Biochemist: The target is bacterial small ribosomal subunit protein bS6: MVQVRIWYLIIMQNYELMLLLNPNTMDEVDQFLDDLKKIIQENKGDLVDTKLLGKRQLAYPINNMNYANYVHLDVKIEPETLPILEEKFRYDQNVFRHLTVKLGV

The starting design is a 79-residue minibinder: MSEEEIEKYAENVAESFVEQLIEEGIISDEKKAKKFFKLLKKKLKKEAKKYKDTKAERAAAAFENLQLALFEFQKFLNQ

Here is the predicted structure of the unmutated complex.
């Protein structure tokens, strides 16, 4: 069950990113996405699609909030870019949670 | 989604979430990680059937279930 670290090829891979953002930062979402897009582009990747799902009620509170701003991203990046993005998400106080899913195809 | 695609999706999502929890230090025991992975996979498979219309909505629903499962799992860790 513990995932063995998989060697990623140096070619581009497709990932889904699901982000739960601080609901009080909805006016700042565009800047956040621009910053993320710059990081992806600097690392030769592409932000393929962005879906702003809006503020949604959480099944239980996160950071004492009952809502989060849900954002879904499709990205095409080299595997080495993932640690960079995940570190950004981990240390940004406005990112309540993130999930990265590697697509099978 | 076919049954096979649902199973693979649930496996990928559960694996990614458990890996993230290990990296964050929330789970350090391999046996507990394996138990949680199996729990998540079953839960996600059941829920993925409900949200097959769009990729983004399926991911949102899956993530909500992961957060709830983690909340319940932390209670289990103290047993």
């Amino acid at each position: 069950m513990v995932q063995v670290r998989i060697w990623y090829l140096i070619i581009m891979q497709n990932y889904e990113l699901m982000l739960l953002l601080n609901p009080n930062t909805m006016d700042e979402v565009d800047q956040f996405l621009d910053d993320l897009k710059k990081i992806i582009q600097e690392n030769k990747g592409d932000l393929v699609d962005t879906k702003l799902l809006g503020k949604r009620q959480l099944a239980y509170p996160i950071n004492n909030m009952n809502y989060a701003n849900y954002v879904h991203l499709d990205v095409k990046i080299e595997p080495e870019t993932l640690p960079i993005l995940e570190e950004k998400f981990r240390y940004d106080q406005n990112v309540f949670r993130h999930l990265t899913v590697k697509l099978g195809v | 989604m076919s049954e096979e695609e649902i199973e693979k999706y649930a496996e990928n999502v559960a694996e990614s979430f458990v890996e993230q929890l290990i990296e964050e230090g929330i789970i350090s025991d391999e046996k507990k990680a394996k138990k949680f992975f199996k729990l998540l996979k079953k839960k996600l498979k059941k829920e993925a059937k409900k949200y097959k219309d769009t990729k983004a909505e399926r991911a949102a629903a899956a993530f909500e279930n992961l957060q709830l499962a983690l909340f319940e799992f932390q209670k289990f860790l103290n047993q």

Where do they meet?

Structural biologist: Binder helices 1 and 3 lie across the target's strands. There the target presents hydrophobic Met18, Leu20, Leu99 and Val101, along with Tyr70, His72, His98 and charged residues such as Glu16. A target loop supplies Tyr60, and a helix supplies Glu86. All structures and binding outcomes here are predictions, with no affinity measurements behind them.

Biochemist: What happens with Glu64Thr and Phe71Pro?

Structural biologist: In helix 3, Glu64 hydrogen-bonds to target Tyr70 and Phe71 rests against target Tyr60. Predicted binding is about the same, so the start remains our baseline. Thr64 has no stable partner and Pro71 only grazes Tyr60, although binder Leu68 now meets target Ala59. The original contacts appear dispensable.

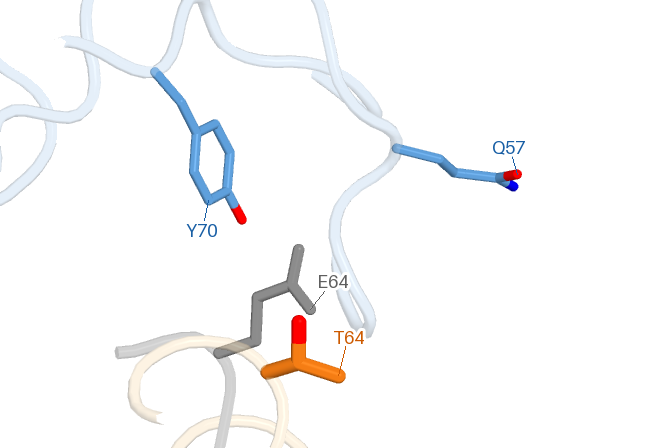
Glu64Thr is shown near target Gln57 and Tyr70, with the old side chain gray, the new one orange and target residues blue. In every panel, a dashed line is a polar contact in that particular model; the description keeps to bonds found in a majority of the models.

Biochemist: And Lys32Met with Leu66Lys?

Structural biologist: Lys32 in helix 2 has no lasting target contact, while Leu66 in helix 3 lies against target Leu99. The modelled interface deteriorates sharply, and the binder cannot be placed reliably. A charge beside hydrophobic Leu99 is a plausible cause, but the changes are not separated.

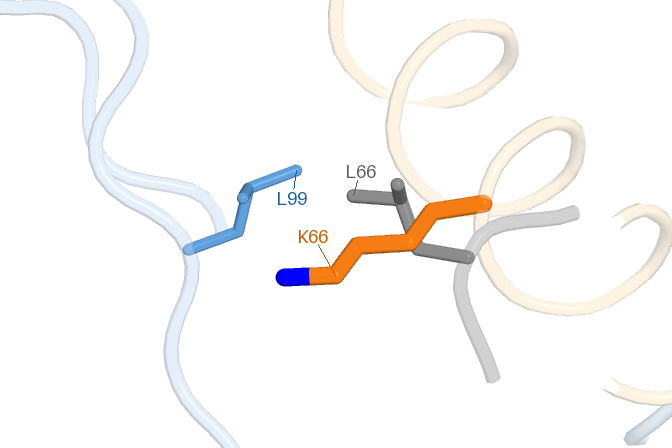
Leu66Lys is shown with target Leu99.

Biochemist: What about Glu24Lys?

Structural biologist: Glu24, in helix 1, just brushes target Arg90 and His98. The modelled interface holds level, and the baseline stays. Lys24 finds no consistent partner, suggesting that charge here matters little in this design.

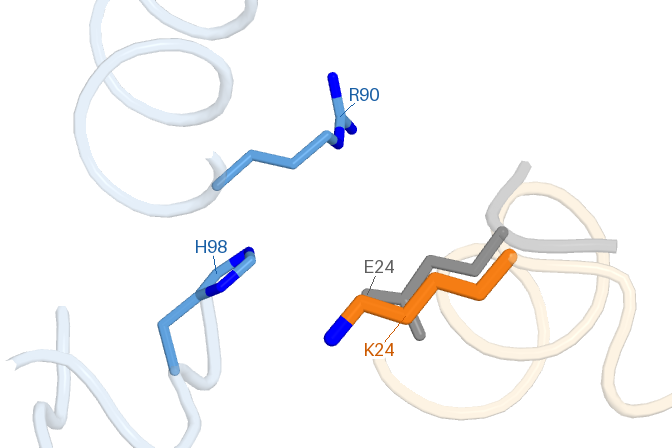
Glu24Lys is shown with target Arg90 and His98.

Biochemist: How does the mutant with Gln20Val and Phe63Arg fare?

Structural biologist: Gln20 in helix 1 hydrogen-bonds to the backbone of target His98. Phe63 in helix 3 nestles among target Met18, Leu20, Arg97 and Leu99. The pair is predicted to impair binding severely, and no dependable arrangement emerges. Valine's side chain cannot hydrogen-bond, and arginine brings charge into a largely oily patch beside Arg97, so either could be responsible.

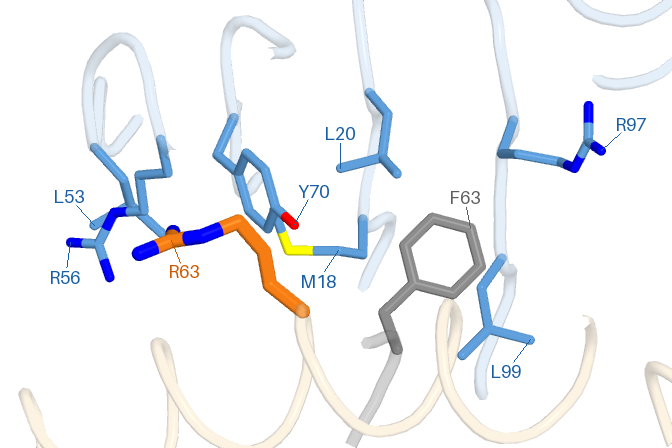
Phe63Arg is overlaid on the earlier design's pose, near target Met18, Leu20, Arg97 and Leu99.

Biochemist: What do Glu19Gly and Phe36Leu do?

Structural biologist: Neither Glu19 in helix 1 nor Phe36 in helix 2 consistently touches the target. Predicted binding is essentially unchanged, and neither change is kept. The replacements also lack stable contacts, which probably explains the tolerance.

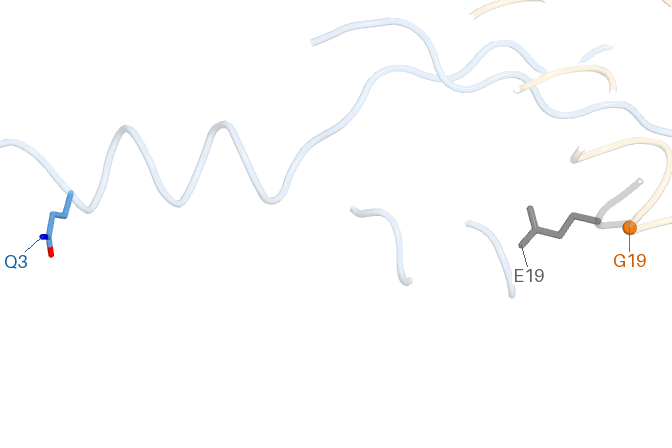
Glu19Gly is shown with target Gln3.

Biochemist: And Tyr9Arg?

Structural biologist: Tyr9, in helix 1, only skims target Glu16. The change is predicted to impair binding, and the binder's placement becomes uncertain. So faint an original contact doesn't explain that result.

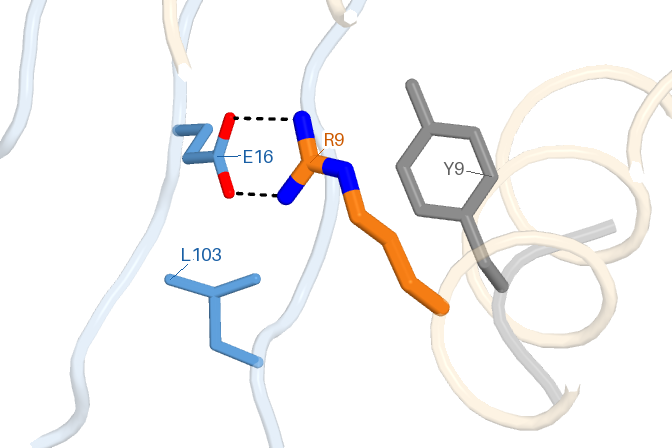
Tyr9Arg is shown with target Glu16 and Leu103.

Biochemist: What about Glu64Val with Gln67Trp?

Structural biologist: Glu64 bonds to target Tyr70, while Gln67, also in helix 3, hydrogen-bonds to target Tyr60 and leans on it and target Arg97. The modelled interface is comparable, so the baseline stands. Both replacements touch the same partners without hydrogen bonds. Binder Ala59 also reaches target Met18, and binder Leu68 meets the target's own Ala59. Packing may compensate for the lost bonds.

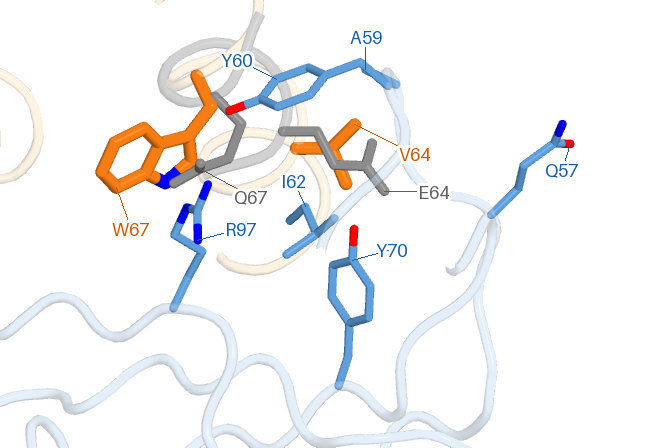
Gln67Trp and Glu64Val are shown with target Tyr60, Tyr70 and Arg97.

Biochemist: How about Ala59Leu and Glu64Asn?

Structural biologist: Binder Ala59, in helix 3, scarcely reaches target Glu16, Met18 and His72, while Glu64 has its bond to target Tyr70. The modelled interface improves greatly, and this mutant becomes the baseline. Leu59 fits against target Glu16, Met18, His72 and Val101, and Asn64 preserves the Tyr70 bond, though binder Leu66 and Gln67 lose contacts. Leucine probably fills underused space, but this pair alone cannot assign the credit.

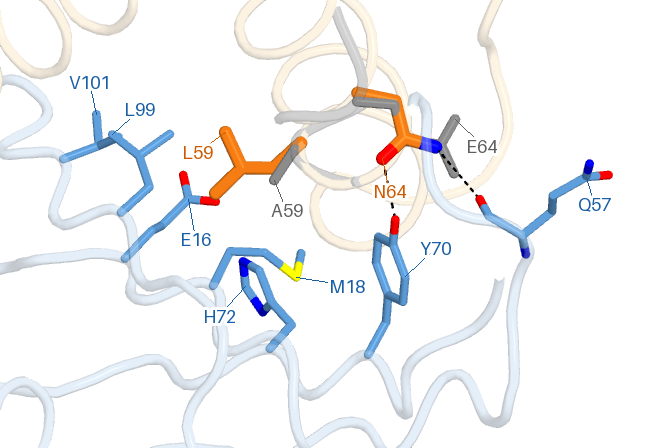
Ala59Leu and Glu64Asn are shown with target Glu16, Met18, Tyr70, His72 and Val101.

Biochemist: What does Leu59Thr do to that baseline?

Structural biologist: It replaces the leucine spanning target Glu16, Met18, His72 and Val101, and the modelled interface deteriorates. Thr59 still touches Met18 and His72 and hydrogen-bonds to Glu16, but misses Val101. Even with new polar contacts elsewhere to target Lys102, it seems a poor trade for hydrophobic bulk. Leucine stays.

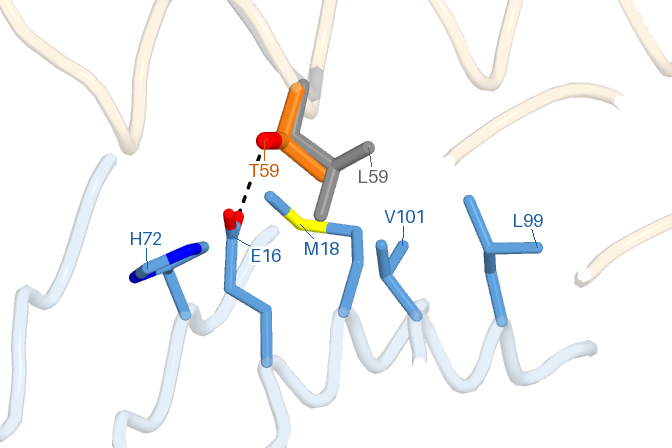
Leu59Thr is shown with target Glu16, Met18, His72 and Val101.

Biochemist: And Glu23Arg?

Structural biologist: Glu23, in helix 1, sits near target Glu86, another negative charge. The change is predicted to improve binding and joins the baseline. Arg23 forms a salt bridge with Glu86, so repulsion likely gives way to attraction. Binder Ser16 also gains a hydrogen bond to the target's Lys102 backbone, Glu24 bonds to target His98, and Leu59 reaches target Leu99.

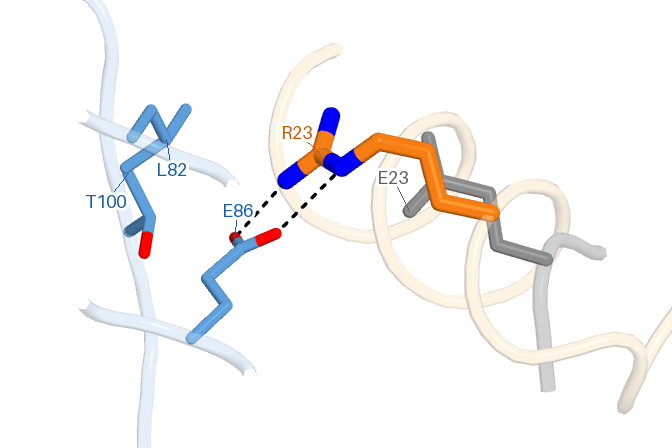
Glu23Arg is shown with target Leu82, Glu86 and Thr100.

Biochemist: What follows from Gln20Leu?

Structural biologist: In this baseline, Gln20 hydrogen-bonds to the backbone of target His98 and Thr100, and to the His98 side chain. The modelled interface deteriorates with the swap. Leu20 merely rests on His98, and the recent gains at binder Ser16, Glu24 and Leu59 disappear, although Glu24 now pairs with target Arg90. That stretch of target backbone apparently favors a polar partner.

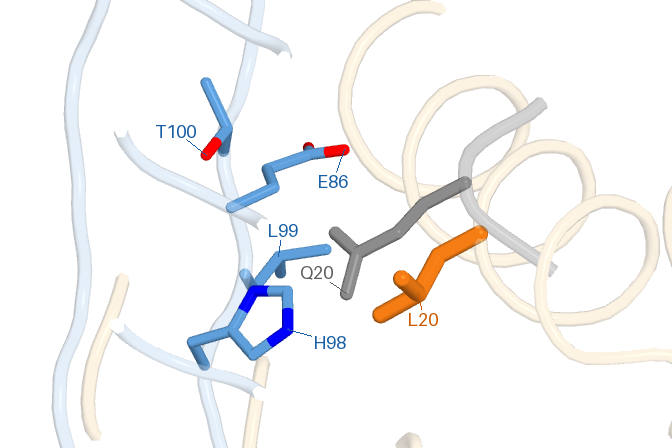
Gln20Leu is shown with target His98, Leu99 and Thr100.

Biochemist: What about Lys35Glu and Thr54Ser?

Structural biologist: Lys35 in helix 2 and Thr54 in a loop have no persistent target partners. Predicted binding holds steady, and the baseline is retained. Neither new residue engages the target, consistent with positions outside the interface.

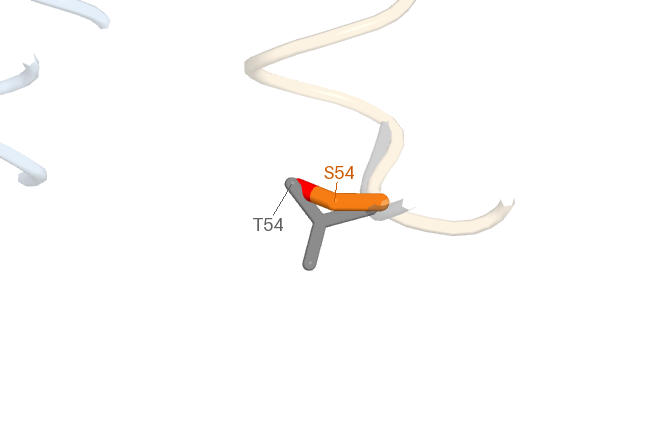
Thr54Ser is shown with no target residue close enough to draw.

Biochemist: And Ala56His?

Structural biologist: Ala56, in helix 3, sits against target Lys51, Leu53 and His72. The modelled interface is much the same, so alanine stays. Histidine touches the same residues, suggesting there is room for a larger side chain but little reward.

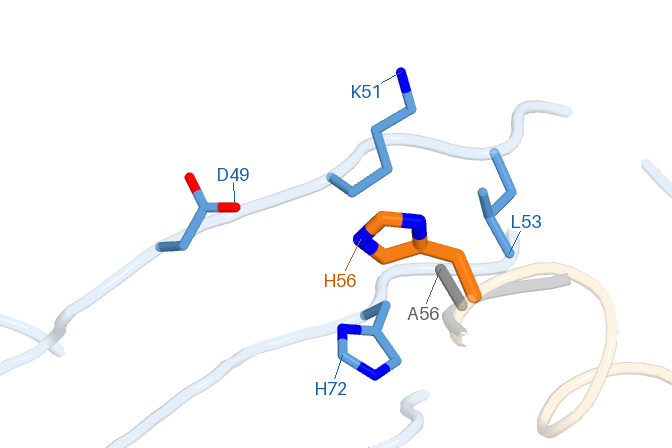
Ala56His is shown with target Lys51, Leu53 and His72.

Biochemist: How does Phe63Leu compare?

Structural biologist: Phe63 now contacts target Met18, Leu20, Arg97, His98 and Leu99. Leucine is predicted to impair binding. It keeps Met18, Leu20 and Leu99 but no longer reaches Arg97 or His98, and binder Leu66 loses its hold on Leu99. The aromatic ring probably covers this patch more fully.

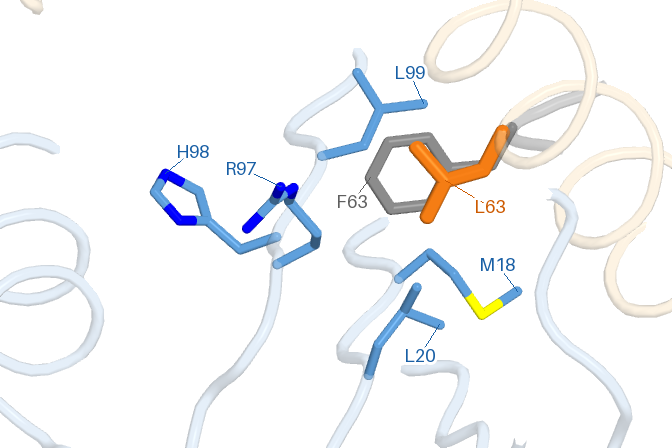
Phe63Leu is shown with target Met18, Leu20, Arg97, His98 and Leu99.

Biochemist: What happens with Val13Ile and Gln20Met?

Structural biologist: Val13, in helix 1, lightly brushes target Val101, and Gln20 bonds to target His98 and Thr100. The modelled interface deteriorates greatly. Ile13 settles against Val101, but Met20 hardly reaches His98, and binder Ser16, Glu24 and Leu59 again lose contacts. Losing glutamine's hydrogen bonds would fit the Gln20Leu result, though Ile13 may contribute.

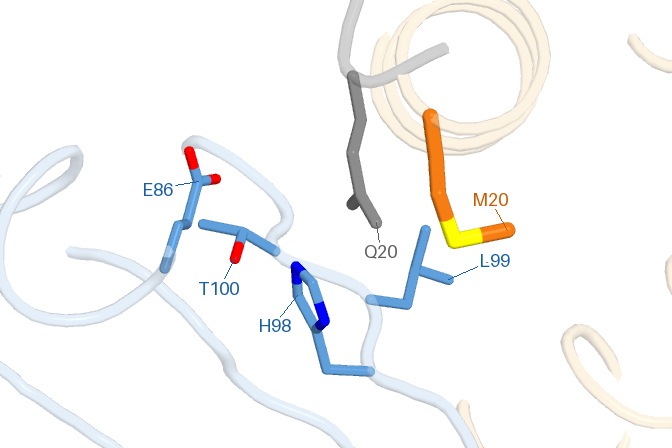
Gln20Met is shown with target His98, Leu99 and Thr100.

Biochemist: And Arg23Lys with Leu59Ala?

Structural biologist: Arg23 pairs with target Glu86, while Leu59 covers target Glu16, Met18, His72, Leu99 and Val101. Together the changes are predicted to impair binding severely. Lys23 only grazes Glu86, and binder Ala59 keeps just faint contact with Glu16, Met18 and His72. Binder Asn12 and Gln20 also lose hydrogen bonds. Shorter reach may matter at both positions, but their shares are unresolved.

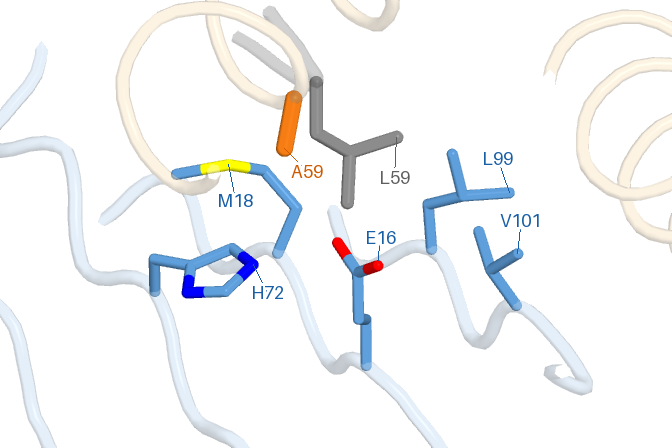
Leu59Ala is shown with target Glu16, Met18, His72, Leu99 and Val101.

Biochemist: Which design comes out best overall?

Structural biologist: The one carrying Glu23Arg, Ala59Leu and Glu64Asn. Its interface is modelled confidently and improves greatly on the start. Its sequence is: MSEEEIEKYAENVAESFVEQLIREGIISDEKKAKKFFKLLKKKLKKEAKKYKDTKAERLAAAFNNLQLALFEFQKFLNQ

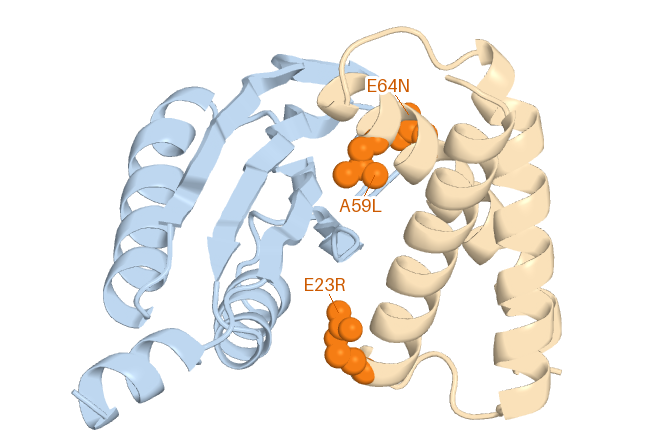
The whole final complex is shown with the target pale blue, the binder pale orange and side chains that differ from the start as orange spheres.

Biochemist: So what does this target want from a binder?

Structural biologist: The predictions favor substantial hydrophobic side chains on helix 3, with leucine at 59 and phenylalanine at 63 covering the target's Met18, Leu20, Leu99 and Val101 patch. On helix 1, they favor glutamine at 20 to hydrogen-bond with target His98 and Thr100, and arginine at 23 opposite target Glu86. Binder positions 56, 64, 67 and 71 appear more forgiving.

They argue against shrinking binder residue 59 or 63, making 20 hydrophobic, leaving a negative charge at 23, or replacing Tyr9 with arginine. Positive charge at 63 or 66 also looks unfavorable, although that evidence comes only from paired changes.